# Nanobody variants against a bacterial protein-tyrosine-phosphatase

The target was a protein annotated as a protein-tyrosine-phosphatase, from Pseudomonadota. The chain used here may represent one domain of it.

Target sequence: MNTKPIKLLFLCTGNSCRSIIAEAITNHYSNEHYLAFSAGSAPIGNVHPKAIETLARHGIQCNAGRSKSWNEFESQSIDLVITVCDQAASESCPIFPGQPKKLHWSIPDPTKIEGSEIEINAAFEAVFNQLKLRIEQELLS

Starting nanobody (VHH) sequence: QLQLVESGGGLVQAGGSMRLSCAASRNGNFLYRGWHRQAPGKQRELVAKILFDFEIFADSVKGRFTISRDNTKNTVYLQMNSLKVEDTAVYYCAAFDYDEEQEYWGQGTQVTVSS

The site lay where the target's C-terminal helix met its neighbouring strands. The helix presented R134, Q137, E138 and L139, and the chain ended just beyond it at S141. The strands contributed I6, Y34, L80, K101 and L103, with H33 and D79 in adjoining loops, so the surface mixed hydrophobic side chains with charges of both signs. Residues are numbered sequentially along each chain, without an antibody numbering scheme.

In the starting nanobody, CDR1 and CDR3 lay against the helix and the strand carrying target L103, while CDR2 covered the strands and reached the end of the chain. All structures and effects described here were computed rather than measured, with each effect resting on how a predicted interface was rated. Each mutant was made from, and compared with, the best design at that point, called the reference.

## 1. Y32H

Replacing Y32 in CDR1 with histidine gave a large predicted gain over the starting design. The tyrosine had hydrogen-bonded to the backbone of target Q137 and to S141, while resting against E138. Histidine kept the backbone bond and the E138 contact, and it now packed against S141 instead of bonding to it. In CDR3, F96 also came into contact with target Q137, and Y98 with target E138.

The shorter ring may have let both loops settle closer to the helix while still supplying a polar group for its backbone. This mutant became the reference.

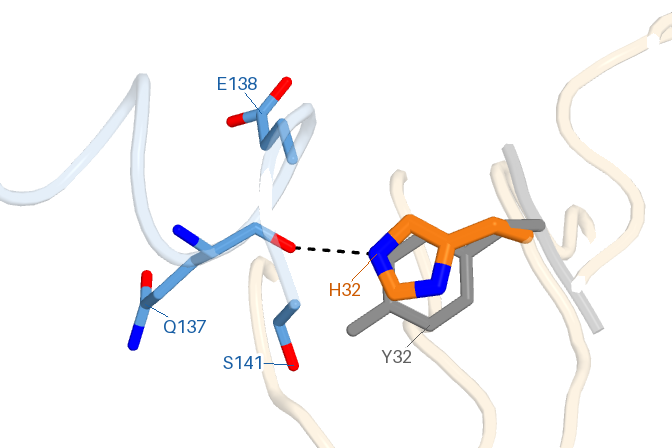
Y32H beside target Q137, E138 and S141, with the old side chain in gray, the new one in orange and target residues in blue. Each close-up shows one of several predicted models, with close polar atoms joined by dashes; only those that persist from model to model count as bonds in the text.

## 2. F52L

The F52L mutant, altered in CDR2, was predicted to bind much more weakly than the reference. Phenylalanine had spanned target L80, K101 and L103 on the strands. Leucine still reached L80 and K101 but lost L103, and a new contact between binder L51 and target L139 did not make up the difference.

Hydrophobic character alone seemed insufficient here, probably because a broad, flat ring covers this patch better than a short, branched chain. F52 was kept.

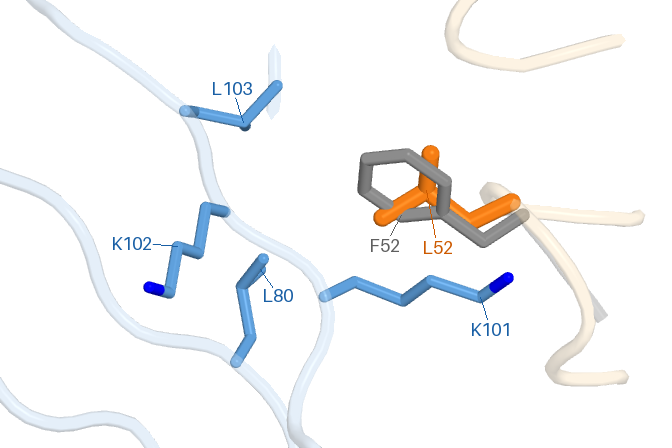
F52L with target L80, K101, K102 and L103.

## 3. Y98R

In CDR3, Y98R produced a better predicted binder. The tyrosine had lain against target L103 and E138 and hydrogen-bonded to the backbone of H104. Arginine gave up these interactions and only grazed target K102 and L103.

The contacts did not explain the gain, since the new residue did less at the interface than the old one. They did suggest that a side chain can look well engaged in a model and still be dispensable. R98 was carried forward alongside H32.

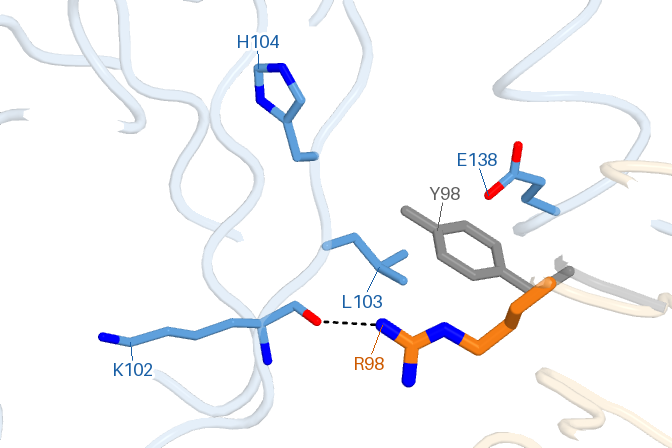
Y98R with target K102, L103, H104 and E138.

## 4. F52Y

Adding a hydroxyl to the CDR2 ring through F52Y was predicted to diminish binding. Tyrosine preserved the packing against target L80 and K101 and formed a hydrogen bond to the backbone of K102, but it lost the contact that phenylalanine made with target L103.

Leucine had lost that same contact, which pointed to it as an important part of the job at this position. Satisfying the hydroxyl may have drawn the ring away from its preferred hydrophobic seat. The reference was unchanged.

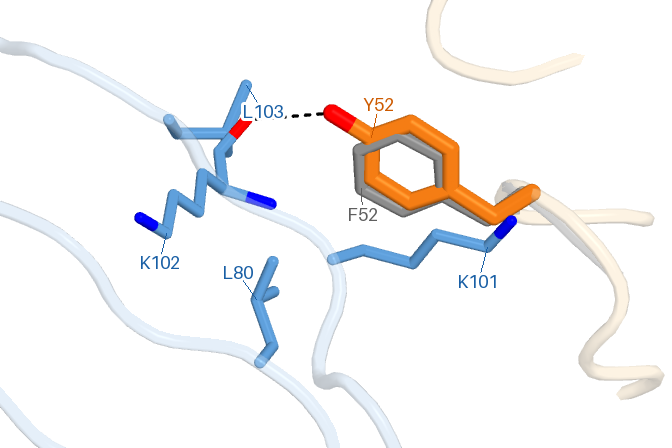
F52Y shown against target L80, K101, K102 and L103.

## 5. D53L

The CDR2 replacement D53L led to a large predicted loss. Aspartate had formed a salt bridge with target K101, the same lysine against which binder F52 rested. The mutant could not be placed reliably on the target, so no contacts could be assigned to the leucine.

A plausible reading was that removing the carboxylate left the lysine's charged tip without a partner and put a nonpolar group beside it. D53 stayed.

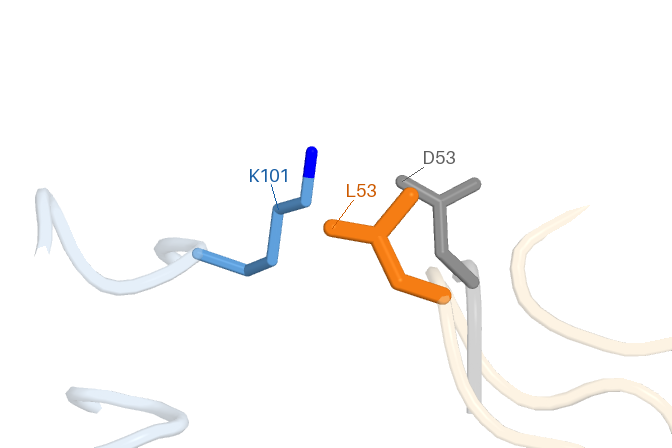
D53L near target K101, with the mutant laid onto the reference pose.

## 6. L31M

With L31M in CDR1, the nanobody was a much poorer predicted binder. Leucine had sat against target L103 and E138, bridging strand and helix, and methionine touched the same residues.

The contacts therefore offered no explanation. Methionine is longer, unbranched and more flexible, so it may have filled the space less snugly or cost more to hold still. The reference retained L31.

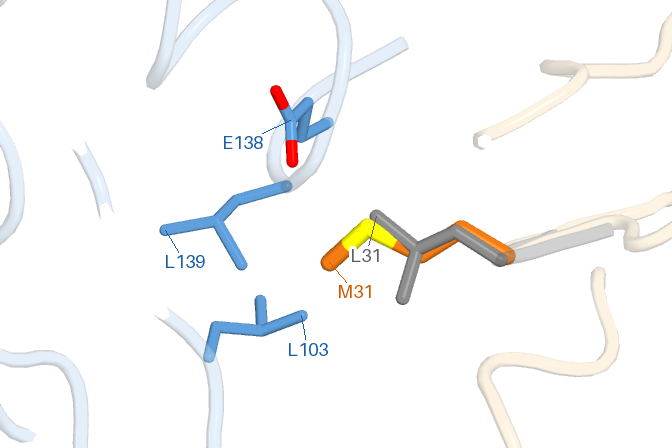
L31M with target L103, E138 and L139.

## 7. F52E

Putting glutamate into CDR2 as F52E was predicted to make binding far worse. Whereas phenylalanine had covered target L80, K101 and L103, the mutant had no trustworthy bound arrangement.

A nearby lysine might seem to invite an acid, but target K101 was already paired with binder D53, and the rest of this patch consisted of leucines. Glutamate probably sacrificed the ring's packing while bringing a charge to a nonpolar surface. The replacement was dropped.

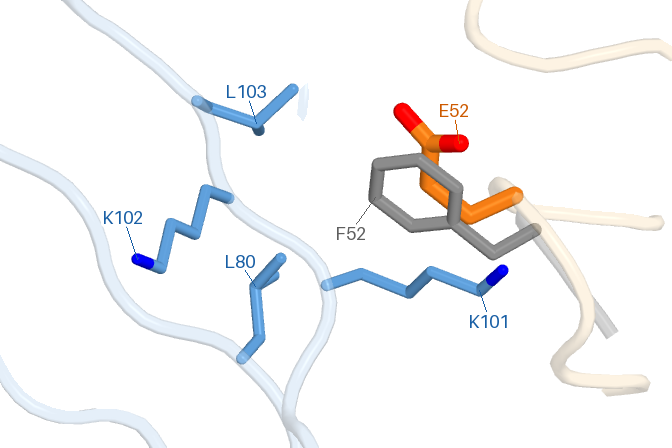
F52E and target residues L80, K101, K102 and L103.

## 8. F96L

A large predicted loss followed the F96L replacement in CDR3. The phenylalanine had lain across Q137 and E138 of the target helix, whereas leucine reached only E138.

Glutamine and glutamate have polar ends, but their methylene groups offer a surface on which a ring can rest. Leucine appeared too small to cover that stretch of helix, much as it had fallen short on the strands at binder position 52. F96 remained in place.

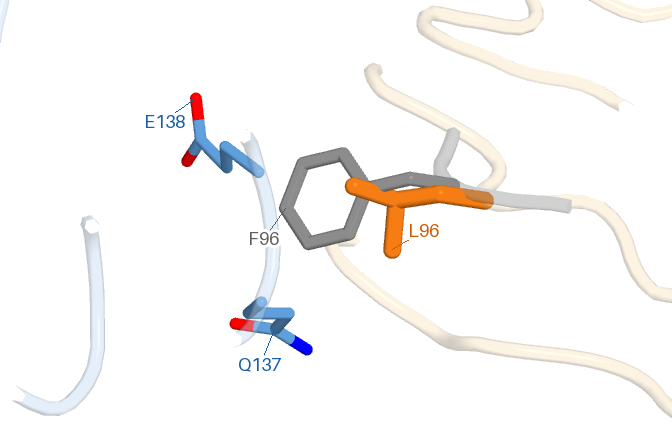
F96L beside target Q137 and E138.

## 9. K49W

The K49W mutant, changed at the start of CDR2, was predicted to bind far more weakly. Lysine had hydrogen-bonded to the backbone of target L139 and S141 and also packed against S141. With tryptophan, the modelled complex was too uncertain for its contacts to be read.

The C-terminal end of a helix exposes carbonyl oxygens, which suit an ammonium group on a slender, flexible arm. A bulky, neutral indole probably could neither reproduce those bonds nor fit the same space. K49 was retained.

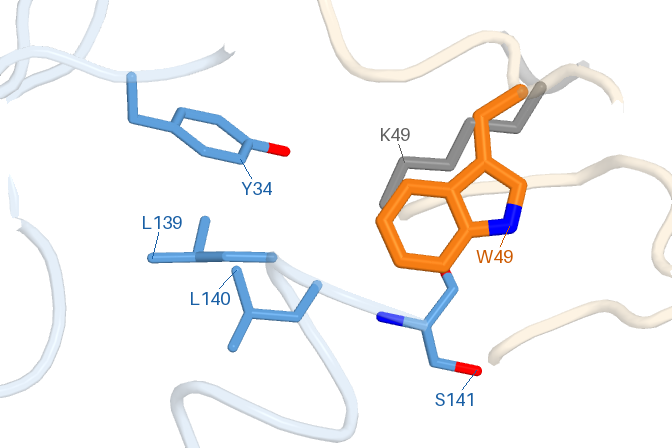
K49W laid onto the reference pose, with target Y34, L139, L140 and S141.

## 10. F54Y

Exchanging F54 for tyrosine in CDR2 was predicted to diminish binding sharply. Both rings packed against target I6 and D79, so a change of partners could not account for the result.

The added hydroxyl gained no hydrogen bond to the target. It may have been crowded or partly stripped of water without compensation, although that remained a guess. The reference kept F54.

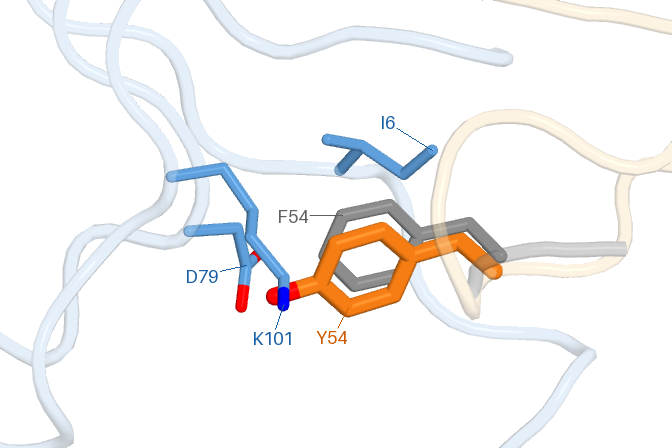
F54Y with target I6, D79 and K101.

## 11. R98K

The CDR3 replacement R98K left predicted binding about the same. Arginine had only brushed target K102 and L103. Lysine packed against target L103 and E138 and formed a salt bridge with E138, but it also came close to the positive charge of target R134.

The attraction and repulsion may have cancelled, or this position may simply have contributed little. Either way, a new salt bridge was no guarantee of improvement, and R98 stayed.

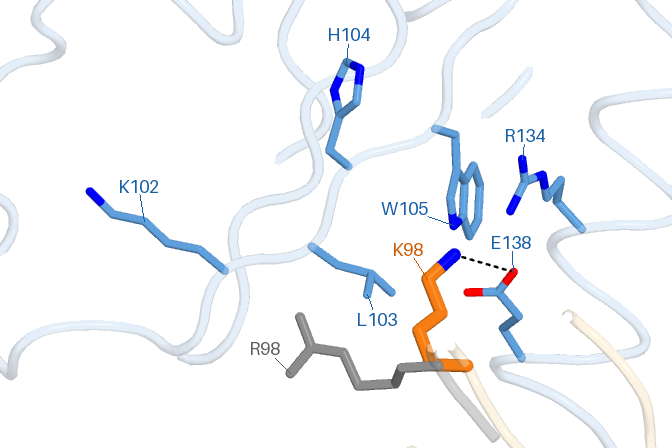
R98K among target K102, L103, H104, W105, R134 and E138.

## 12. R98Q

Removing the charge at the same position with R98Q made no appreciable difference to predicted binding. Glutamine made only glancing contact with target L103, much as arginine had with K102 and L103.

Since arginine, lysine and glutamine fared alike, positive charge was unlikely to explain the earlier gain from Y98R. That gain more probably came from exchanging a rigid ring for a flexible, polar chain. The reference still carried R98.

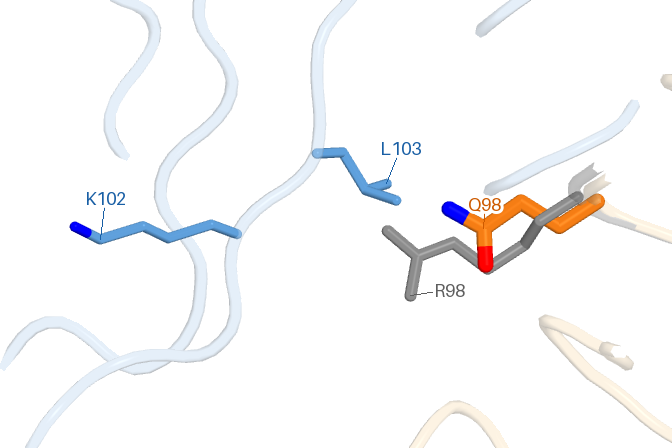
R98Q with target K102 and L103.

## 13. E103L

The replacement E103L in the binder's CDR3 was predicted to boost binding. Glutamate had hydrogen-bonded to target S141, and leucine packed against that residue instead. Elsewhere, binder K49 gained a hydrogen bond to target Y34, and framework residue K62 came to touch target T3.

Because S141 ended the target chain and E138 lay nearby, this region probably carried negative charge. A neutral side chain may have relieved repulsion that outweighed the old hydrogen bond, and the contacts gained elsewhere may also have helped. The mutant became the reference, now carrying H32, R98 and L103.

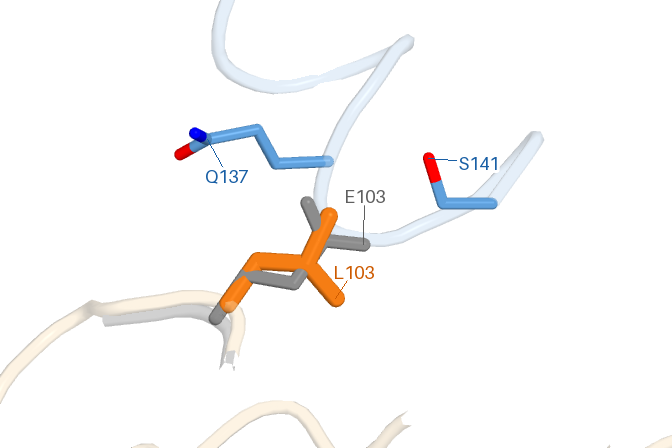
Binder E103L beside target Q137 and S141.

## 14. G28A

The G28A mutant, with an extra methyl group in CDR1, was predicted to bind about as well as the reference. Neither glycine nor alanine made a persistent contact with the target, consistent with a position outside the interface.

The contact between binder K62 and target T3 disappeared without evident cost, which suggested that it had mattered little to the gain from E103L. The alanine was not carried forward.

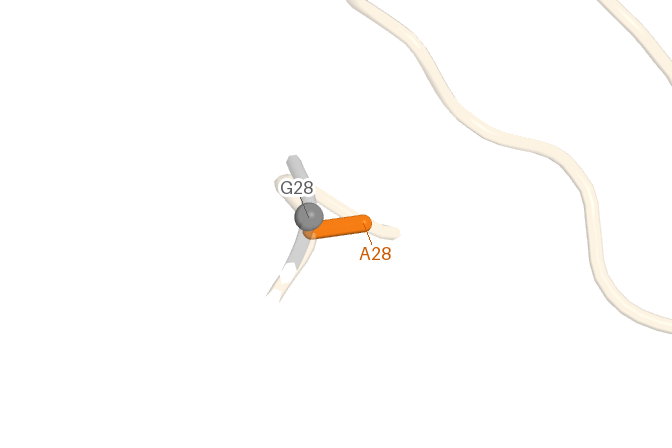
G28A, with no target residue close enough to be drawn.

## 15. L31N

Introducing an amide into CDR1 through L31N gave a poorer predicted binder. Asparagine hydrogen-bonded to target E138 but gave up leucine's packing against target L103 and E138. Binder L51 also shifted from target L139 to Y34, and binder K62 left target T3.

Asparagine is close to leucine in shape, so the loss most likely reflected its polarity. A hydrogen bond that competes with water seemed a poor exchange for nonpolar packing between strand and helix. L31 was kept.

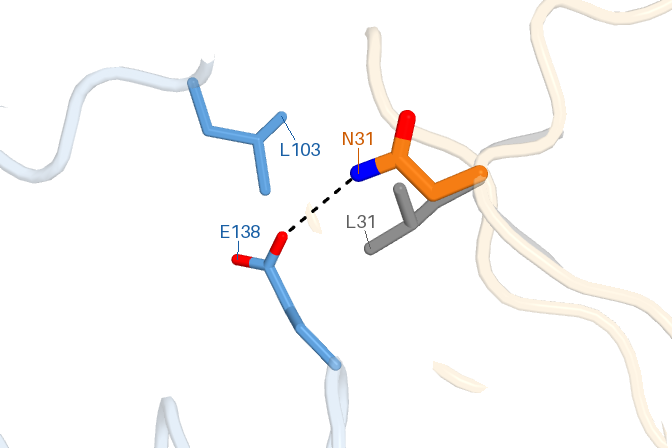
L31N with target L103 and E138.

## 16. L31Y

Placing an aromatic ring at the same CDR1 position, L31Y, resulted in a large predicted loss. Tyrosine kept leucine's contacts with target L103 and E138 and added a hydrogen bond to E138. Binder H32 gained a bond to the backbone of target E138, and the binder's own L103 reached target Q137. Again, binder L51 moved from target L139 to Y34, and K62 parted from target T3.

The added contacts gave little warning of the result. Taken with methionine and asparagine, tyrosine suggested that this position needed both the compact shape and the nonpolar character of leucine, with longer side chains tolerated least. The reference stood.

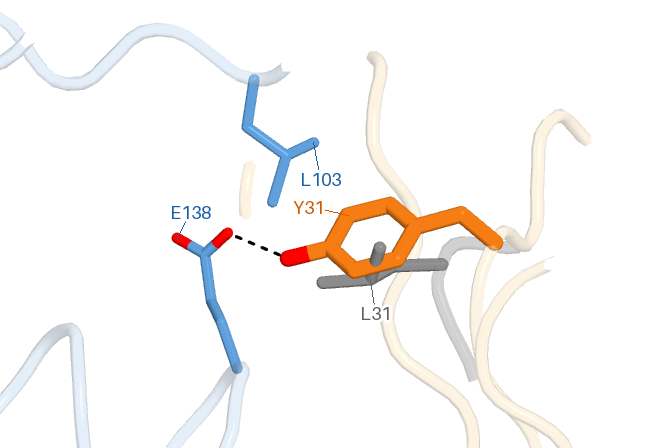
L31Y shown against target L103 and E138.

## The best design and what the target favored

The best design was mutant 13, which combined Y32H, Y98R and E103L and was predicted to bind far more tightly than the starting nanobody.

Final sequence: QLQLVESGGGLVQAGGSMRLSCAASRNGNFLHRGWHRQAPGKQRELVAKILFDFEIFADSVKGRFTISRDNTKNTVYLQMNSLKVEDTAVYYCAAFDRDEEQLYWGQGTQVTVSS

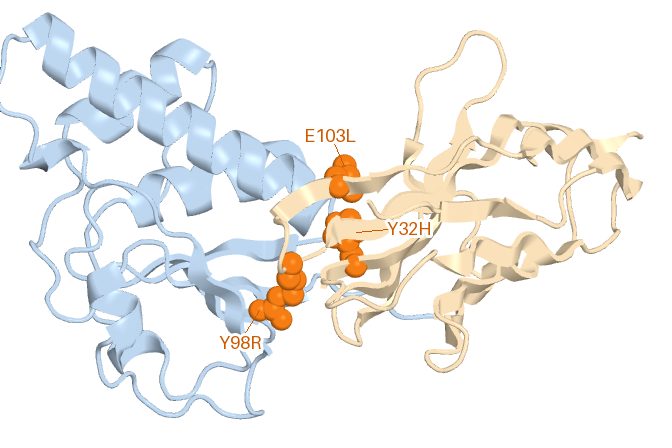
The whole final complex, with the target in pale blue, the binder in pale orange and the side chains that differ from the start as orange spheres.

On the target's strands, the predictions favored phenylalanine at binder position 52, covering target L80, K101 and L103, and at position 54, against target I6 and D79. Between them, an aspartate at 53 paired with target K101. Leucine at binder position 31 bridged strand and helix better than any alternative tried.

Along the helix and chain end, they favored histidine at binder position 32 for the backbone of target Q137, phenylalanine at 96 across Q137 and E138, and lysine at 49 for the backbone of L139 and S141. Leucine was preferred to glutamate at binder position 103, while position 98 accepted arginine, lysine or glutamine about equally. Binder E101 formed a salt bridge with target R134 in both the starting and final designs, but its importance was untested.

The predictions argued against shrinking the rings at binder positions 52 and 96, adding hydroxyls at 52 and 54, putting an acid at 52, keeping tyrosine at 32 or 98, and trading the charges at 49 and 53 for hydrophobic bulk. Overall, they favored closely fitted nonpolar side chains and well-placed polar anchors over extra hydrogen bonds gained at the expense of fit.